# Stepwise substitutions in a nanobody against an archaeal UPF0033 protein

A tryptophan, the only one in the target sequence, lay on a helix at the site examined here. The target was a UPF0033 domain-containing protein from an uncultured archaeon, and the binder was a nanobody (VHH). All structures and outcomes below, whether gains, losses or neutral results, were estimated by computation and were not measured.

Target sequence: MDSSPSLRPDKVVDARGIPCPGPLLRLIDEFKNLAAGDIISVYSTDEGVKVDCRAWARKSGNEFLGDFEREGYYEVAVKKIAGEM

Starting nanobody: EVQLVESGGGLVQPGGSLRLSCAASGRSIIIYTMAWFRQAPGQEREFVAGIAALDGSTLYADSVRGRFTNSRDNSKNTLYLQMNSLRAEDTAVYYCAAALFLDLDDIEDEDDLDYWGQGTLVTVSS

This is the structural model for those sequences.
């Protein structure tokens, strides 16, 4: 699937080479610094990042934008929603 | 995708102690909120104890507070339930359950737990 990213993340976290749940933990640490409406992407070589980030976004009230297969890694994007005070 | 396997159940006299283990595999438990539920014969499954993802905050059902201790060892990827001062009404099948980042305010509703073990039987009888 040749997807061109139309994604314009406000922050990117590179977590390639780190086993799960490390990529999600790094995303969460940076997420606290985001404003509502901001988009964060995490890069990971562990396929588990897809499930981790989707589940976290749902439980935390934020929007899972998608997972994207790149050359040798995954990009997963989450949008911060104003519901988190 | 996280698999949970309980162990440590058995027959014990009233006033005795048992320690249950819930070994997790496939995923690290640090990002999971985890809980123990139990089901006695003829009754609905009920919440016993929970521990939150990350900070490890705990919650206990009133019926077990002060007698049971829920803890985890992230390096062994294992959840424990230390049960002291056991009573006949503690007889049940005990289940370990987990959900990613579940709020403790929601942990008592079994429908909010996504992953479950097979259960381990605890019988308290003289």
């Amino acid at each position: 699937m040749d997807s061109s990213p139309s994604l314009r993340p406000d922050k990117v976290v590179d977590a390639r080479g780190i086993p799960c749940p490390g990529p999600l933990l790094r995303l969460i640490d940076e997420f606290k610094n985001l404003a509502a409406g901001d988009i964060i992407s995490v890069y990971s070589t562990d396929e588990g990042v897809k499930v981790d980030c989707r589940a976290w976004a749902r439980k935390s009230g934020n929007e899972f934008l998608g997972d994207f297969e790149r050359e040798g890694y995954y990009e997963v994007a989450v949008k911060k929603i104003a519901g988190e005070m | 995708e996280v698999q949970l396997v309980e162990s440590g159940g058995g027959l014990v006299q009233p006033g005795g102690s048992l320690r249950l283990s819930c070994a997790a595999s496939g995923r690290s438990i640090i990002i999971y909120t985890m809980a123990w539920f139990r089901q006695a014969p003829g009754q609905e499954r009920e919440f016993v104890a929970g521990i939150a993802a990350l900070d490890g905050s705990t919650l206990y059902a009133d019926s077990v507070r002060g007698r049971f201790t829920n803890s985890r060892d992230n390096s062994k990827n294992t959840l424990y339930l230390q049960m002291n001062s056991l009573r006949a009404e503690d007889t049940a099948v005990y289940y370990c359950a987990a959900a990613l980042f579940l709020d403790l305010d929601d942990i008592e509703d079994e429908d909010d737990l996504d992953y479950w073990g097979q259960g381990t039987l605890v019988t308290v009888s003289s």

Residues were numbered sequentially along each chain, without an antibody numbering scheme. Around the tryptophan, W56, the target presented L24, L25, I28, D52, A55 and K59 on helices, and C20 and P21 in a loop. Each step made one or more substitutions in the template, the best design up to that point, and was judged against it.

## 1. R27->P, L100->F and L102->Y

Combining R27->P in CDR1 with L100->F and L102->Y in CDR3 gave a predicted loss. In the starting nanobody, R27 formed a salt bridge with target D52, L100 rested against target A55, and L102 grazed target K59. The variant could not be placed reliably on the target. Proline removes the positive charge and restricts the backbone, which may have harmed CDR1, but this step did not separate the three effects. The starting design remained the template.

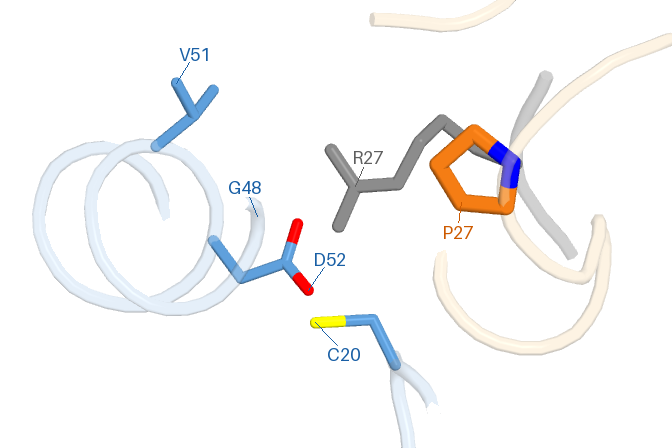
R27->P, with the variant laid onto the earlier pose, showing the old side chain in gray, the new one in orange and target C20, G48, V51 and D52 in blue. In every panel, a dashed line is a polar contact in that particular model; the text follows the consensus of the predictions, so the two can differ.

## 2. L100->F

On its own, L100->F in CDR3 produced a predicted gain. Where the leucine had met only target A55, the phenylalanine reached L24, A55 and W56, while its binder neighbor F101 gave up contact with L24. The larger, flat ring probably covered the hydrophobic surface beside the tryptophan more fully, with the small alanine leaving it room. F100 was carried forward in the new template.

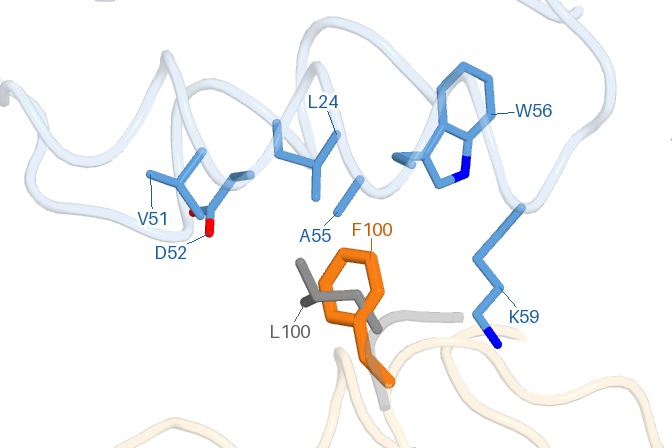
L100->F among target L24, D52, A55, W56 and K59.

## 3. I31->M

The CDR1 substitution I31->M was predicted to be neutral. The isoleucine lay against target P21, and the methionine kept that contact while extending to D52. Target L24 passed from binder F100 back to F101. A nonpolar side chain offers little to a carboxylate, which may explain why the longer reach brought no benefit. The template kept I31.

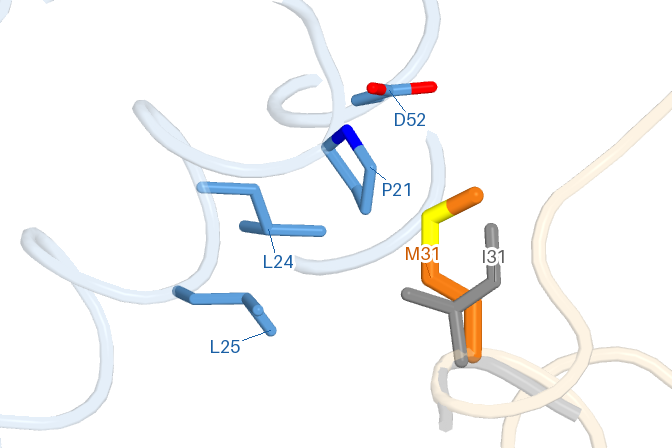
I31->M beside target P21, L24, L25 and D52.

## 4. I31->T, F100->Y and F101->Y

With I31->T in CDR1 and F100->Y and F101->Y in CDR3, the design suffered a large predicted loss. In the template, I31 touched target P21, F100 covered L24, A55 and W56, and F101 lay against I28 and W56. No dependable arrangement emerged for the variant. Each substitution introduced a hydroxyl group at a nonpolar contact, where burial without a hydrogen-bond partner would be costly, although none could be blamed individually. All three were discarded.

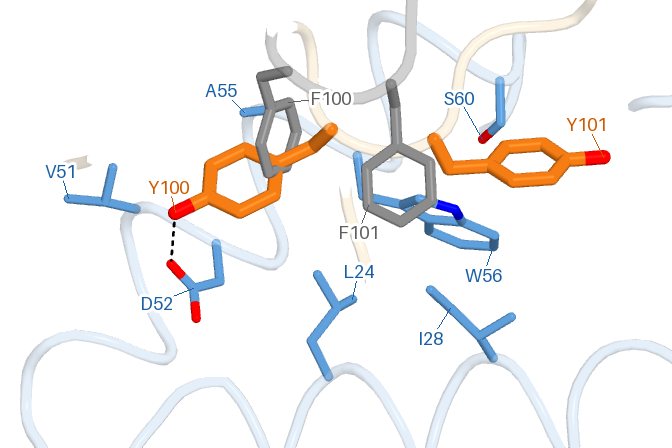
F100->Y and F101->Y with target L24, I28, D52, A55 and W56.

## 5. S57->T

S57->T in CDR2 left the prediction essentially unchanged. Neither serine nor threonine made a persistent contact with the target, so the added methyl group apparently had nothing to act on. The template retained S57.

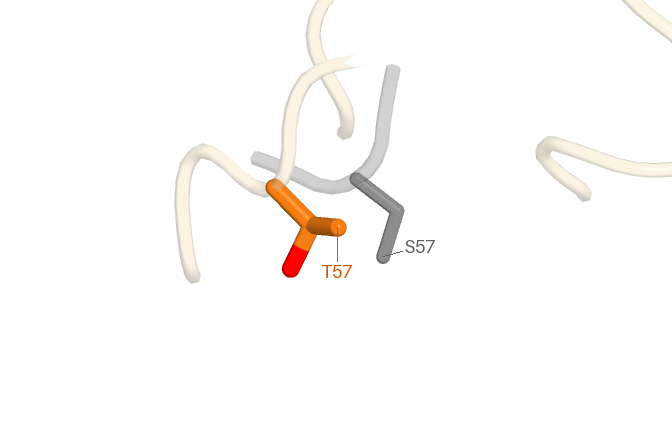
S57->T, with no target residue near enough to be drawn.

## 6. F101->V

The single CDR3 substitution F101->V caused a large predicted loss. The phenylalanine had leaned on target I28 and W56, and with valine the complex could no longer be modelled with confidence. Valine is hydrophobic but short and branched close to the backbone, so it probably could not span the surface that the ring had covered. F101 stayed in the template.

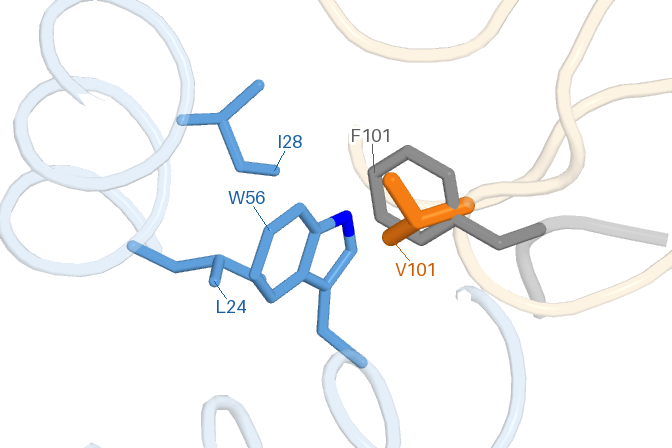
F101->V facing target L24, I28 and W56.

## 7. R27->Y, S28->W and L54->F

Introducing R27->Y and S28->W in CDR1 together with L54->F in CDR2 led to a large predicted loss. Beforehand, binder R27 paired with target D52, S28 sat against P21, and L54 contacted target I28. Afterwards, the position of the nanobody was uncertain. Removal of the salt bridge and crowding by the new aromatic rings were both plausible causes. The template was unchanged.

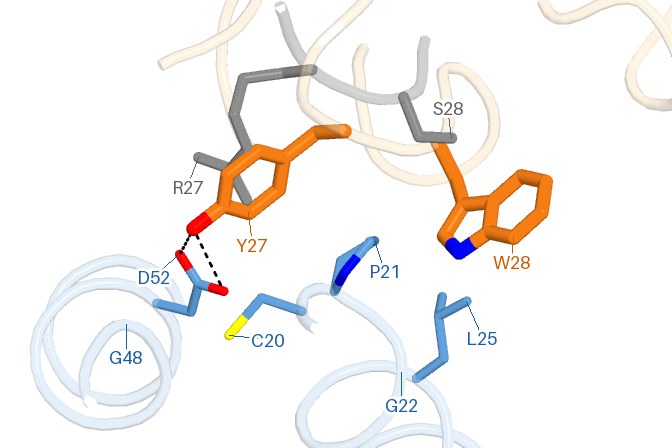
R27->Y and S28->W near target C20, P21, L25 and D52.

## 8. I30->S, F100->L and L113->V

I30->S in CDR1, made with F100->L and L113->V in CDR3, resulted in a large predicted loss. Binder I30 had lain against target L25 and F100 against L24, A55 and W56, whereas L113 had no lasting target contact. The variant had no well-defined binding mode. Restoring leucine at position 100 reversed the favorable substitution of step 2, and serine at position 30 would offer L25 little nonpolar surface, but the share of each substitution was unresolved. None was kept.

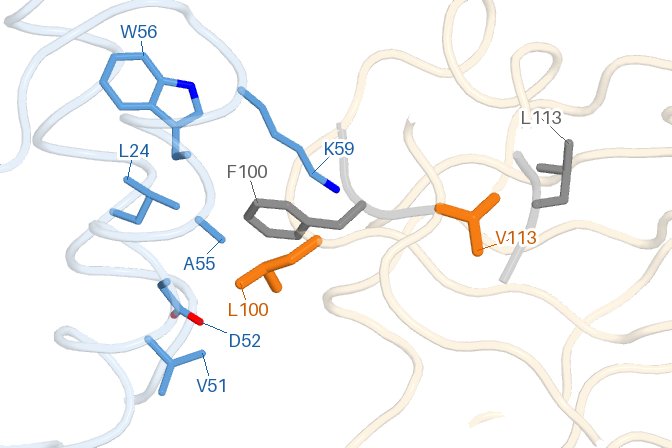
F100->L and L113->V, shown with target L24, A55, W56 and K59.

## 9. L54->F

When L54->F was made alone in CDR2, a large predicted loss followed. The leucine had touched target I28, and the phenylalanine variant found no reliable placement. Since both side chains are hydrophobic, the likelier problem was shape, with the rigid ring fitting poorly against the target helix. This substitution could have sufficed for the loss in step 7, which left the effects of its two companions there unknown. The template kept L54.

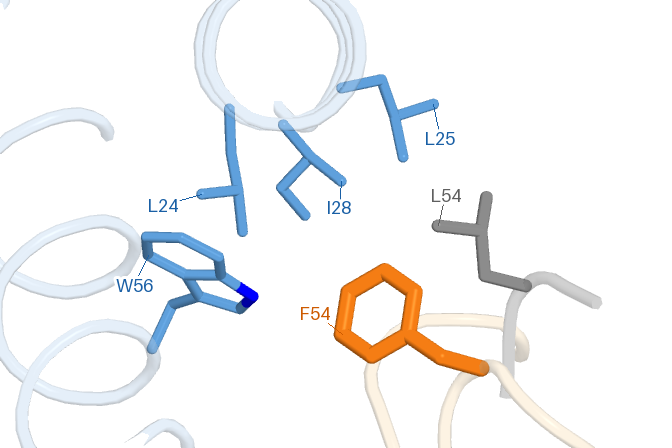
L54->F next to target L24, L25, I28 and W56.

## 10. L54->N and E108->K

Pairing L54->N in CDR2 with E108->K in CDR3 yielded a predicted gain. The contact made by binder position 54 moved from target I28 to L25, and F101 took over target L24 from F100. Position 108 did not engage the target consistently as either glutamate or lysine. The compact asparagine may have sat more easily against the helix, or the charge reversal may have acted indirectly, and the contacts did not decide between these readings. Both N54 and K108 entered the template.

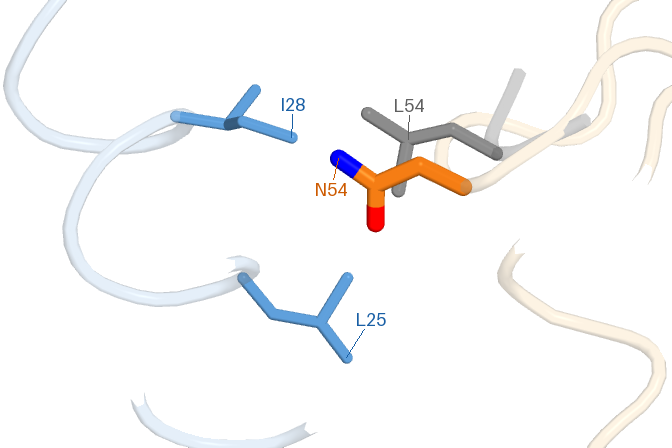
L54->N alongside target L25 and I28.

## 11. N54->Y, L102->W and D103->L

For N54->Y in CDR2 with L102->W and D103->L in CDR3, the result was a large predicted loss. In the template, N54 met target L25, L102 only brushed K59, and D103 had no stable partner on the target. The variant's orientation could not be established. Tyrosine at position 54 may have been awkward for the same reason as phenylalanine in step 9, though the CDR3 substitutions could also have contributed. The variant was set aside.

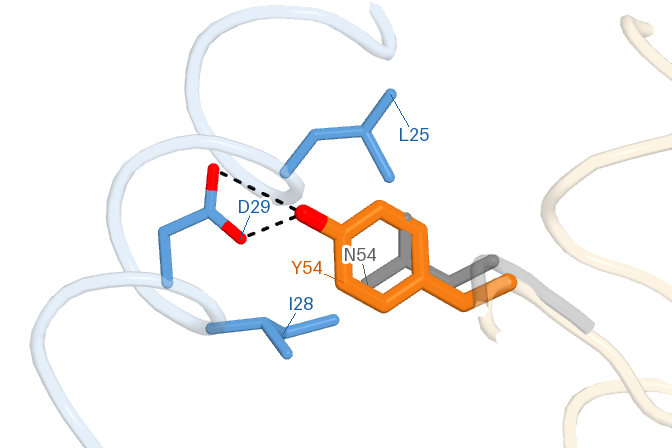
N54->Y near target L25, I28 and D29.

## 12. F101->L

F101->L in CDR3 brought a large predicted loss. The ring had bridged target L24, I28 and W56 in this template, and the leucine variant gave no trustworthy model of the complex. Together with the valine of step 6, this suggested that hydrophobicity was insufficient here, and that the breadth of an aromatic ring against the tryptophan mattered. F101 was retained.

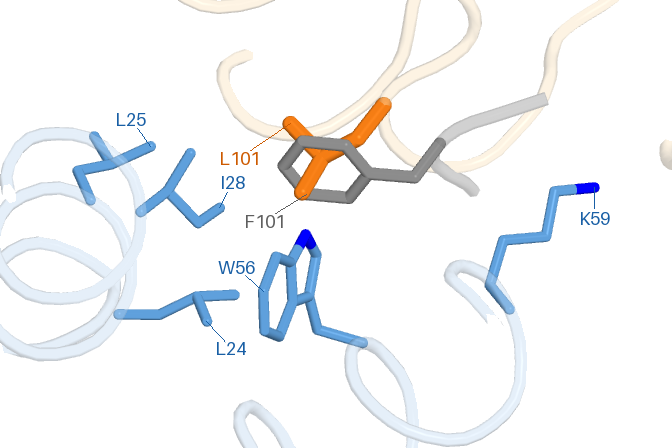
F101->L among target L24, L25, I28, W56 and K59.

## 13. L102->Y

Tested alone, L102->Y in CDR3 incurred a large predicted loss. The tyrosine made only glancing contact with target K59, as the leucine had, and binder F100 acquired a contact with K59. These small differences did not explain the outcome. The template kept L102.

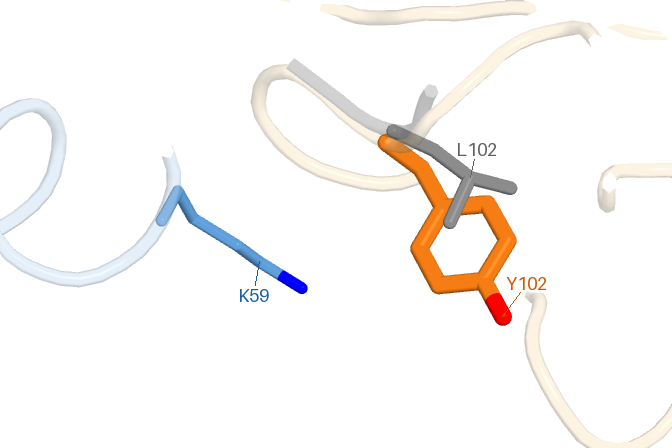
L102->Y beside target K59.

## 14. R27->L and F100->I

R27->L in CDR1 and F100->I in CDR3 together registered a large predicted loss. Leucine could not maintain the salt bridge to target D52 and found no steady partner, while I100 lay against target D52, A55, W56 and K59 in a shifted complex. Binder V2 now touched target V51, Y32 hydrogen-bonded to D52, and D114 formed a salt bridge with R58. Meanwhile, binder S28, I30 and F101 parted from target P21, L25 and L24, respectively. The new interactions apparently did not compensate for the original charge pair and nonpolar contacts. Neither substitution was adopted.

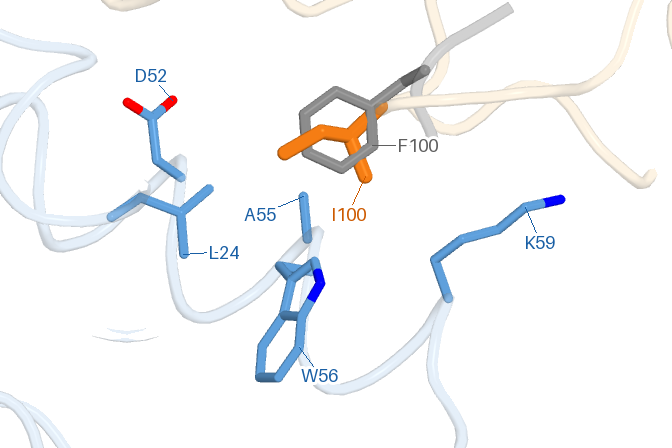
F100->I with target L24, D52, A55, W56 and K59.

## 15. I31->Y, N54->L and F100->L

One substitution in each CDR, I31->Y, N54->L and F100->L, added up to a large predicted loss. Binder I31 had contacted target P21, N54 had contacted L25, and F100 had covered A55 and W56. The variant's placement was too uncertain to assign contacts. The two leucines undid substitutions from earlier gains, and tyrosine may have been too bulky beside P21, where flexible methionine had been tolerated. The template stood.

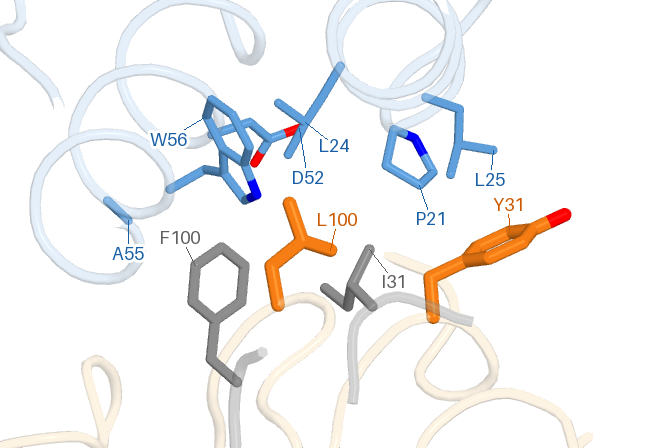
F100->L and I31->Y near target P21, L24, L25, D52, A55 and W56.

## 16. S28->Q, S57->T and L113->F

The combination of S28->Q in CDR1, S57->T in CDR2 and L113->F in CDR3 delivered a predicted gain. Glutamine preserved the serine's contact with target P21, positions 57 and 113 remained without steady target contacts, and binder F100 regained target L24. S57->T had been neutral on an earlier template, which pointed tentatively to the other two substitutions. The longer glutamine might have fitted the proline loop better, or F113 might have supported CDR3, but neither was tested alone. All three were carried forward.

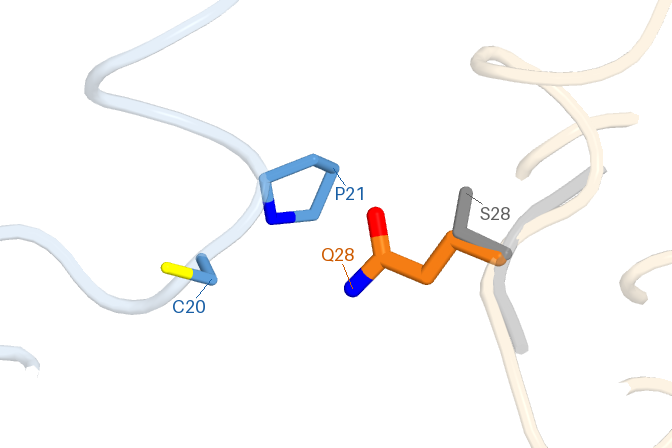
S28->Q next to target C20 and P21.

## The final design and the preferences of the site

The design from step 16 was the best overall and represented a large predicted gain over the start. It carried S28->Q, L54->N, S57->T, L100->F, E108->K and L113->F, and its interface was modelled with confidence.

Final nanobody: EVQLVESGGGLVQPGGSLRLSCAASGRQIIIYTMAWFRQAPGQEREFVAGIAANDGTTLYADSVRGRFTNSRDNSKNTLYLQMNSLRAEDTAVYYCAAAFFLDLDDIKDEDDFDYWGQGTLVTVSS

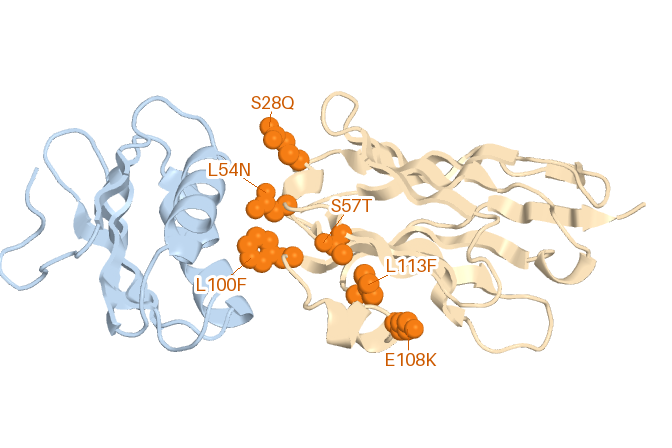
The whole final complex, with the target in pale blue, the binder in pale orange and the side chains that differ from the start as orange spheres.

The predictions most clearly favored adjacent phenylalanines in CDR3 around target W56, with binder F100 also covering L24 and A55 and binder F101 reaching I28. In CDR1, the favored designs kept the positively charged R27 opposite target D52, although it was never substituted alone, and the nonpolar I30 and I31 against target L25 and P21. Serine or glutamine at binder position 28 suited P21 as well. In CDR2, the predictions favored a modest, nonaromatic side chain at position 54, with asparagine beside target L25 in the best design.

Single substitutions argued against aliphatic residues in place of either phenylalanine, against phenylalanine at binder position 54, and against tyrosine at position 102 despite its marginal contact. Combined substitutions argued, less directly, against removing the charge of R27 or adding hydroxyl groups to the nonpolar contacts. Overall, the predictions favored an aromatic pair on the target's tryptophan patch, flanked by a salt bridge and by side chains of moderate size.